Client: The target is a bacterial acetyltransferase: MSQPLVNPGTVQIEDEVWLGEGVCVMPNVTIGKHSVIGSNAVVTKNIPPYSVAVGIPAKVIRQYNHETKGWERV
The starting minibinder is: SKRSAARLIRAVITEIMDEAPDEDNDIFDDLLNELLNLLDKSDSEEAAKEAMKILKRYEKKAKKSSKKGNKKLKKAIKKAIKKVKKFFNQ

A model of the two together, with the target as the first chain:
Amino acid sequence: MSQPLVNPGTVQIEDEVWLGEGVCVMPNVTIGKHSVIGSNAVVTKNIPPYSVAVGIPAKVIRQYNHETKGWERV
Amino acid sequence: SKRSAARLIRAVITEIMDEAPDEDNDIFDDLLNELLNLLDKSDSEEAAKEAMKILKRYEKKAKKSSKKGNKKLKKAIKKAIKKVKKFFNQ
Repeated sequence: MSQPLVNPGTVQIEDEVWLGEGVCVMPNVTIGKHSVIGSNAVVTKNIPPYSVAVGIPAKVIRQYNHETKGWERV
Repeated sequence: SKRSAARLIRAVITEIMDEAPDEDNDIFDDLLNELLNLLDKSDSEEAAKEAMKILKRYEKKAKKSSKKGNKKLKKAIKKAIKKVKKFFNQ
């Protein structure tokens, strides 16, 4: 982090994301807004907005459906 | 209190998810779904009170279940209840 002479991949955590303790996010991953990531998850691919993801590798288990205004199993 | 109920509920959710079972678990799934349904509520003590009611109900369900994963889930629920109690003590 404090050594900019290395050009690591980009990690982007959008607004209102909640990361559990011990979450690892791989380079070149974006975690979409309003998503919740379970503790100790390893996020290896982009996570869509309004999602709940858990595990190693992290898998989305719930997504918010804006039409029904409810969280649905994936 | 000025603390965010939404932040509390997210912290509760991550505490519960730390003990996600390796197998399908109806108690875990139902609990998670109920807590997620609270996420859209504004920063209100009503949402935090509802989180406490949900947690206590599922603590009882986990206590009565003989499934292997429910011992860890019960511990996570107890930790989450402590977080909610701390919220109301501020």

Consultant: Nothing here is measured; every structure and every effect on binding is a computed prediction.

Client: The first trial changes the binder's N to D at position 37. Which way does binding move?

Consultant: Neither way, by prediction. On helix 2, N37 grazes the target's W71, and D37 only brushes G70 and W71. Hydrogen bonds appear elsewhere, from binder D18 to target S39 and binder N33 to target R62, without evident benefit. The starting design remains the template, the best so far, on which each trial builds.

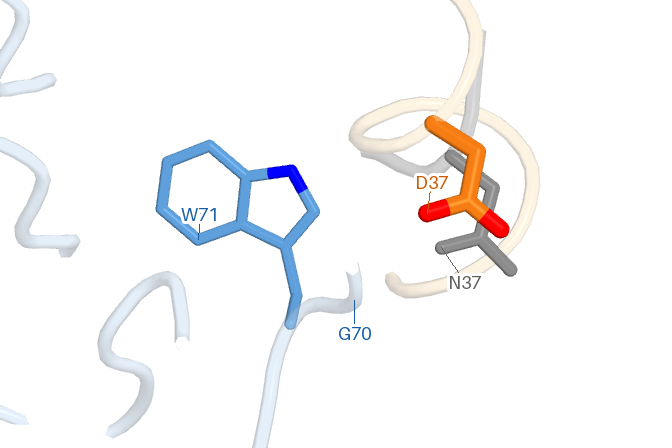
N to D at position 37 beside target G70 and W71, with the old side chain gray, the new one orange and target residues blue. Each close-up shows one of several predicted models, with close polar atoms joined by dashes; a bond that most other predictions lack is treated as absent in the text.

Client: After L to N at position 36, how well does it bind?

Consultant: Probably less well than the template. L36, on helix 2, rests against the target's V52 and W71, whereas the variant has no reliable placement. A polar amide likely suits that hydrophobic surface poorly. L36 stays.

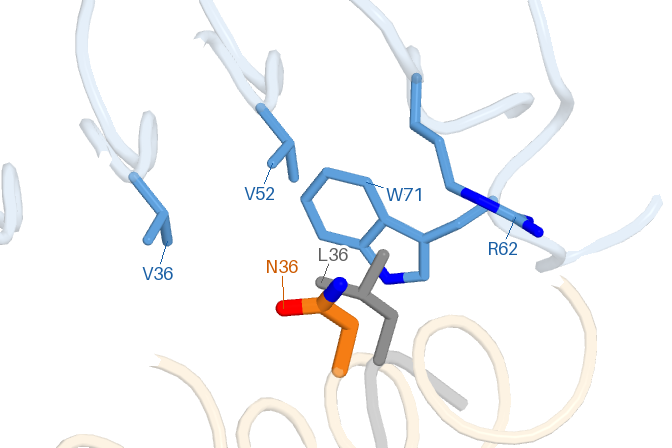
L to N at position 36, with target V36, V52, R62 and W71.

Client: Take R to K at position 10 with M to E at position 17. Is binding increased, decreased or unchanged?

Consultant: Decreased, in the prediction. On helix 1, R10 forms a salt bridge with target E16 and leans on W18, while M17 covers target V36, G38, V52 and V54. The variant's position is uncertain. Burying a charge among valines is a plausible cause, but the two mutations are not separated. Neither is kept.

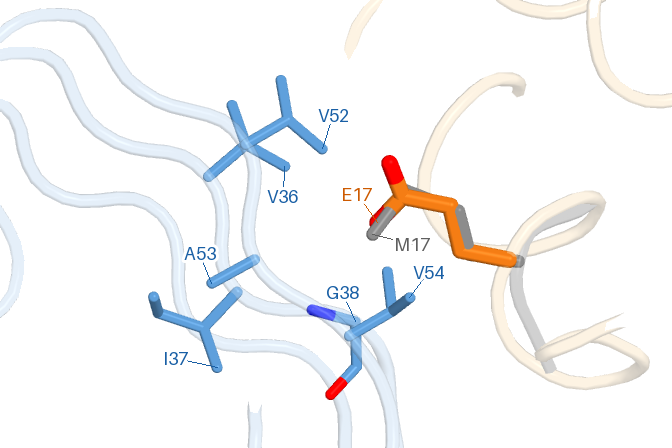
M to E at position 17, with target V36, G38, V52 and V54.

Client: Does N to D at position 33 make the binder less effective?

Consultant: No, it is predicted to be more effective. N33 only skims the target's R62 and W71, but D33 forms salt bridges with R62 and R73, and the binder's D30 also gains one with R73. Negative charge on this stretch of helix 2 seems to complement those arginines. This becomes the template.

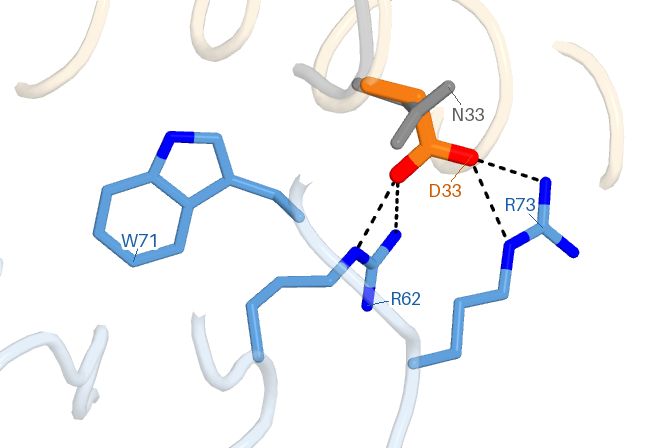
N to D at position 33, with target R62, W71 and R73.

Client: Does R to M at position 7 weaken binding?

Consultant: No, predicted binding looks unaffected. Both side chains lie against the target's W18 from helix 1, suggesting that this contact needs no positive charge. The template keeps R7.

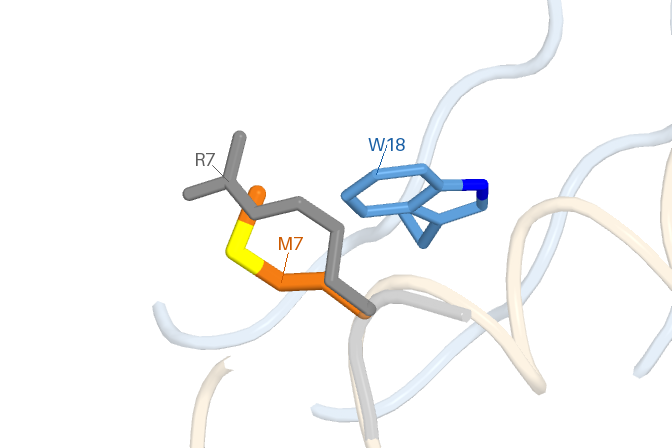
R to M at position 7, with target W18.

Client: With A to M at position 11 and L to F at position 36, is it a better binder than the template?

Consultant: No, it is modelled as a poorer one. Either residue at 11 hardly reaches target W18. L36 now contacts target V52, R62 and W71, with a backbone hydrogen bond to W71. F36 keeps that bond but trades R62 for V36, and the binder's M17 loses target G38. The ring may shift the fit, though this pair cannot establish that. Both are dropped.

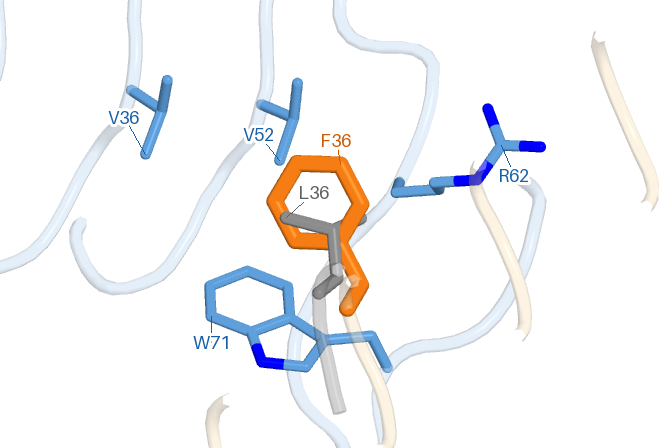
L to F at position 36, with target V36, V52, R62 and W71.

Client: What direction does binding take with D to E at position 30 and L to Y at position 36?

Consultant: Sharply downward, as computed. No dependable complex emerges, so D30's salt bridge to target R73 and L36's packing have no clear replacements. Glutamate preserves the charge, making the bulky tyrosine the likelier suspect. The template stands.

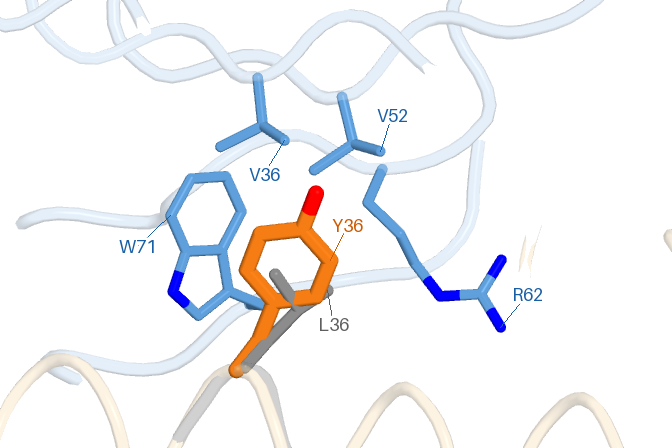
L to Y at position 36, laid onto the earlier design's pose, with target V36, V52, R62 and W71.

Client: How well does it bind with only L to F at position 36?

Consultant: Probably less well. F36 again exchanges target R62 for V36, and binder M17 again loses target G38. This time the backbone bond to W71 goes too. Phenylalanine alone suffices for a predicted loss, so hydrophobicity apparently needs the appropriate shape. L36 is retained.

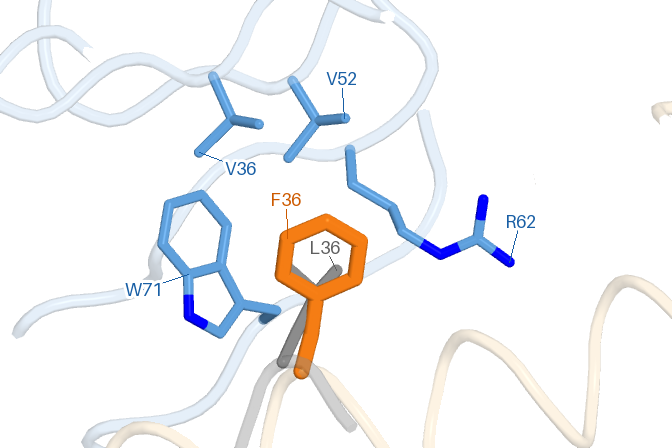
L to F at position 36, with target V36, V52, R62 and W71.

Client: How would you classify binding with only L to Y at position 36?

Consultant: Greatly decreased, by prediction. Where leucine nestles among target V52, R62 and W71, tyrosine yields no trustworthy arrangement. Its hydroxyl may add a burial penalty to the ring's bulk, and it could by itself explain the loss seen alongside E30. It is discarded.

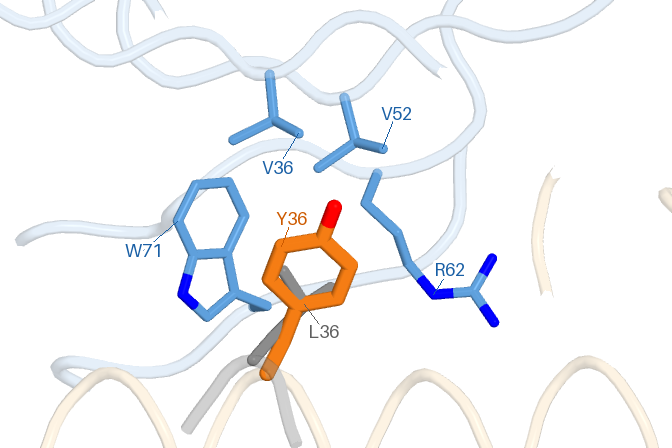
L to Y at position 36, with target V36, V52, R62 and W71.

Client: Do A to T at position 11 and L to D at position 36 make it less effective?

Consultant: Yes, far less, in the model, which cannot place the variant with confidence. A11 has little contact with target W18 to lose, whereas aspartate puts a charge where leucine meets V52 and W71. That points toward position 36 without isolating it. Neither carries forward.

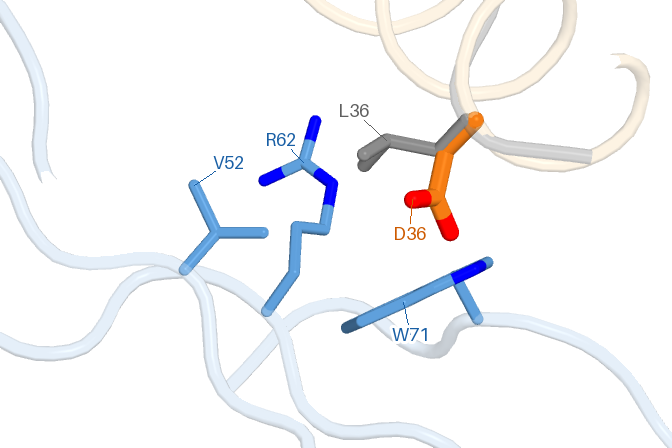
L to D at position 36, laid onto the earlier design's pose, with target V52, R62 and W71.

Client: Do R to V at position 7 and L to H at position 36 weaken binding?

Consultant: Yes, the predicted weakening is large, and the docking is unresolved. Valine is a poor helix former to replace R7 against target W18, and histidine brings a polar ring to leucine's site. Either could contribute. The template is unchanged.

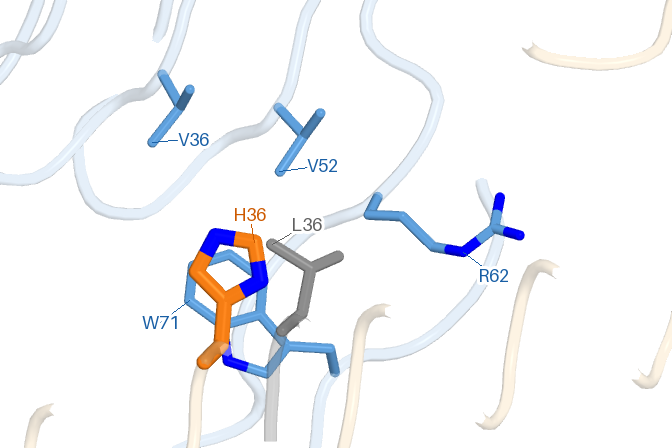
L to H at position 36, with target V36, V52, R62 and W71.

Client: Is it a better binder with L to E at position 32 and D to Y at position 33?

Consultant: No, it is expected to be much poorer, with no settled binding mode. In the template, L32 presses against target R62 while D33 pairs with R62 and R73. Moving the acid one position along apparently cannot replace that combination, though the blame cannot be divided. Both are rejected.

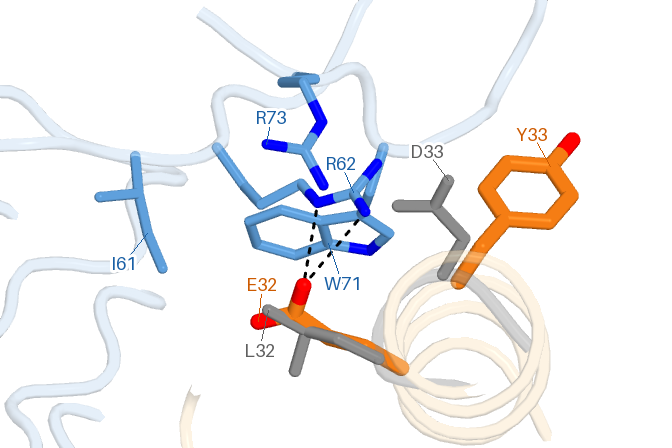
L to E at position 32 and D to Y at position 33, with target I61, R62, W71 and R73.

Client: Which way does M to L at position 17 move binding?

Consultant: Upward: predicted binding improves. L17 keeps methionine's contacts with target G38, V52 and V54 but gives up V36, so the contacts alone do not explain the gain. Perhaps a less flexible hydrophobic side chain settles more readily onto the valines. L17 joins the template.

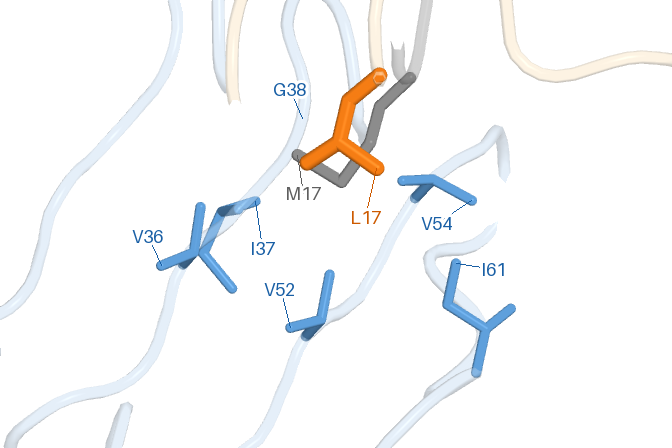
M to L at position 17, with target V36, G38, V52 and V54.

Client: After R to L at position 7 and L to Y at position 32, how well does it bind?

Consultant: Probably far less well. R7's contact with target W18 and L32's with R62 give way to an uncertain complex. Since position 7 tolerates methionine, crowding by tyrosine is a reasonable but unproven explanation. Neither is adopted.

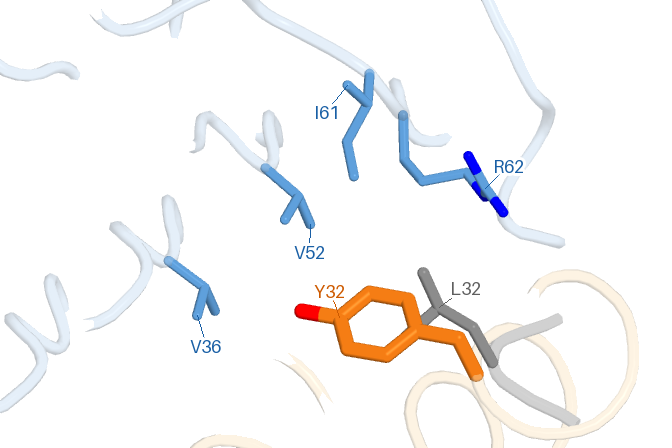
L to Y at position 32, with target V36, V52, I61 and R62.

Client: On the template carrying L17, how do you classify L to Y at position 36?

Consultant: Computed binding is again greatly decreased. Leucine's fit against target V52, R62 and W71 has no credible counterpart, so the change at 17 does not appear to make room for tyrosine. L36 remains.

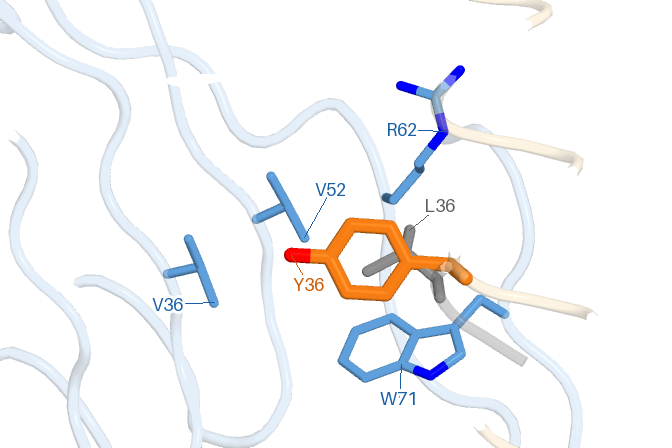
L to Y at position 36, with target V36, V52, R62 and W71.

Client: Do R to N at position 7 and D to M at position 40 render it less effective?

Consultant: No, it is predicted to be far more effective. N7 still lies against target W18. On helix 2, D40 scarcely meets target Y64 and K69, whereas M40 packs against Y50, Y64 and W71. The binder's D29 loses a backbone hydrogen bond to target R62. Methionine's fit among aromatic rings is the likeliest source of the gain, but neither mutation is tried alone. Both enter the template.

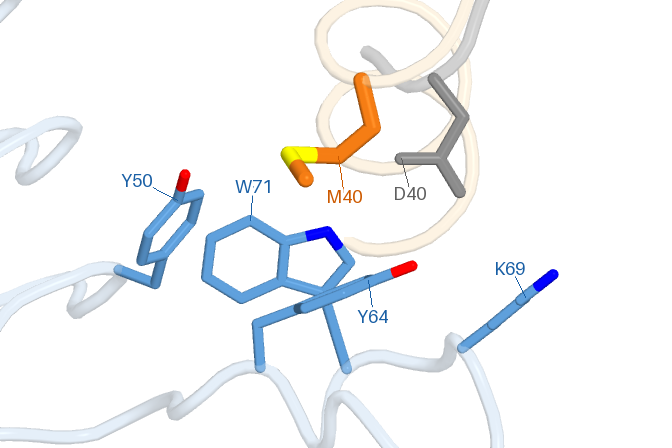
D to M at position 40, with target Y50, Y64, K69 and W71.

Client: Do R to M at position 3 and F to W at position 87 weaken binding?

Consultant: No, they strengthen it in the prediction. Position 3 sits in a loop and position 87 on helix 4, and neither touches the target consistently before or after, so contacts offer no explanation. Both are kept.

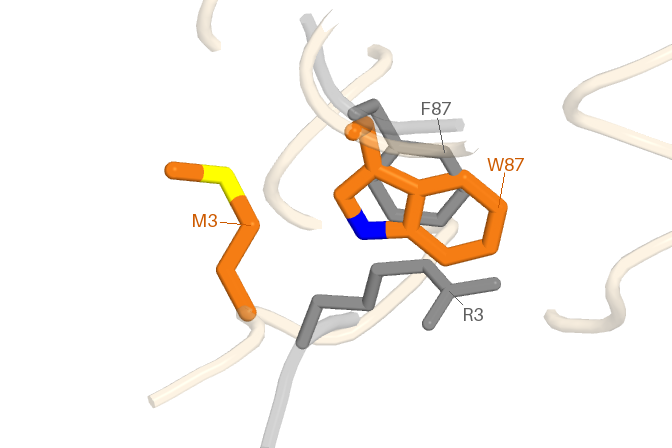
R to M at position 3 and F to W at position 87, with no target residue near enough to draw.

Client: Which design comes out best?

Consultant: This latest one, carrying M3, N7, L17, D33, M40 and W87. It has a confidently modelled interface and is predicted to bind far better than the start. Its sequence is: SKMSAANLIRAVITEILDEAPDEDNDIFDDLLDELLNLLMKSDSEEAAKEAMKILKRYEKKAKKSSKKGNKKLKKAIKKAIKKVKKWFNQ

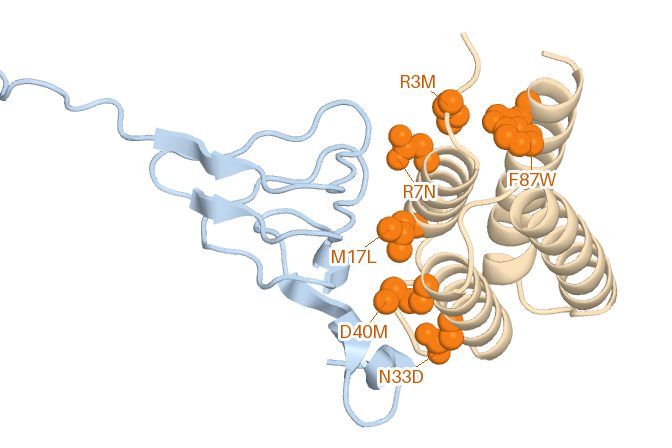
The whole final complex, with the target pale blue, the binder pale orange and side chains that differ from the start as orange spheres.

Client: What does this target want from a binder?

Consultant: The predictions favor nonpolar, nonaromatic side chains at the center: L17 on the target's V52 and V54, L36 against V52, R62 and W71, and M40 among Y50, Y64 and W71. Beside them, they favor acids facing arginines, with binder D29 pairing with target R62 and R73, and D33 with R62, which L32 also packs against. On helix 1, R10 pairs with target E16 and joins N7 and A11 on W18, while D18 hydrogen bonds to target S39. Position 7 appears to accept varied chemistry.

Above all, the predictions favor keeping leucine at 36 and avoiding aromatic or polar replacements there. A charge at 17 and replacements for L32 also look risky, although that evidence comes only from paired mutations.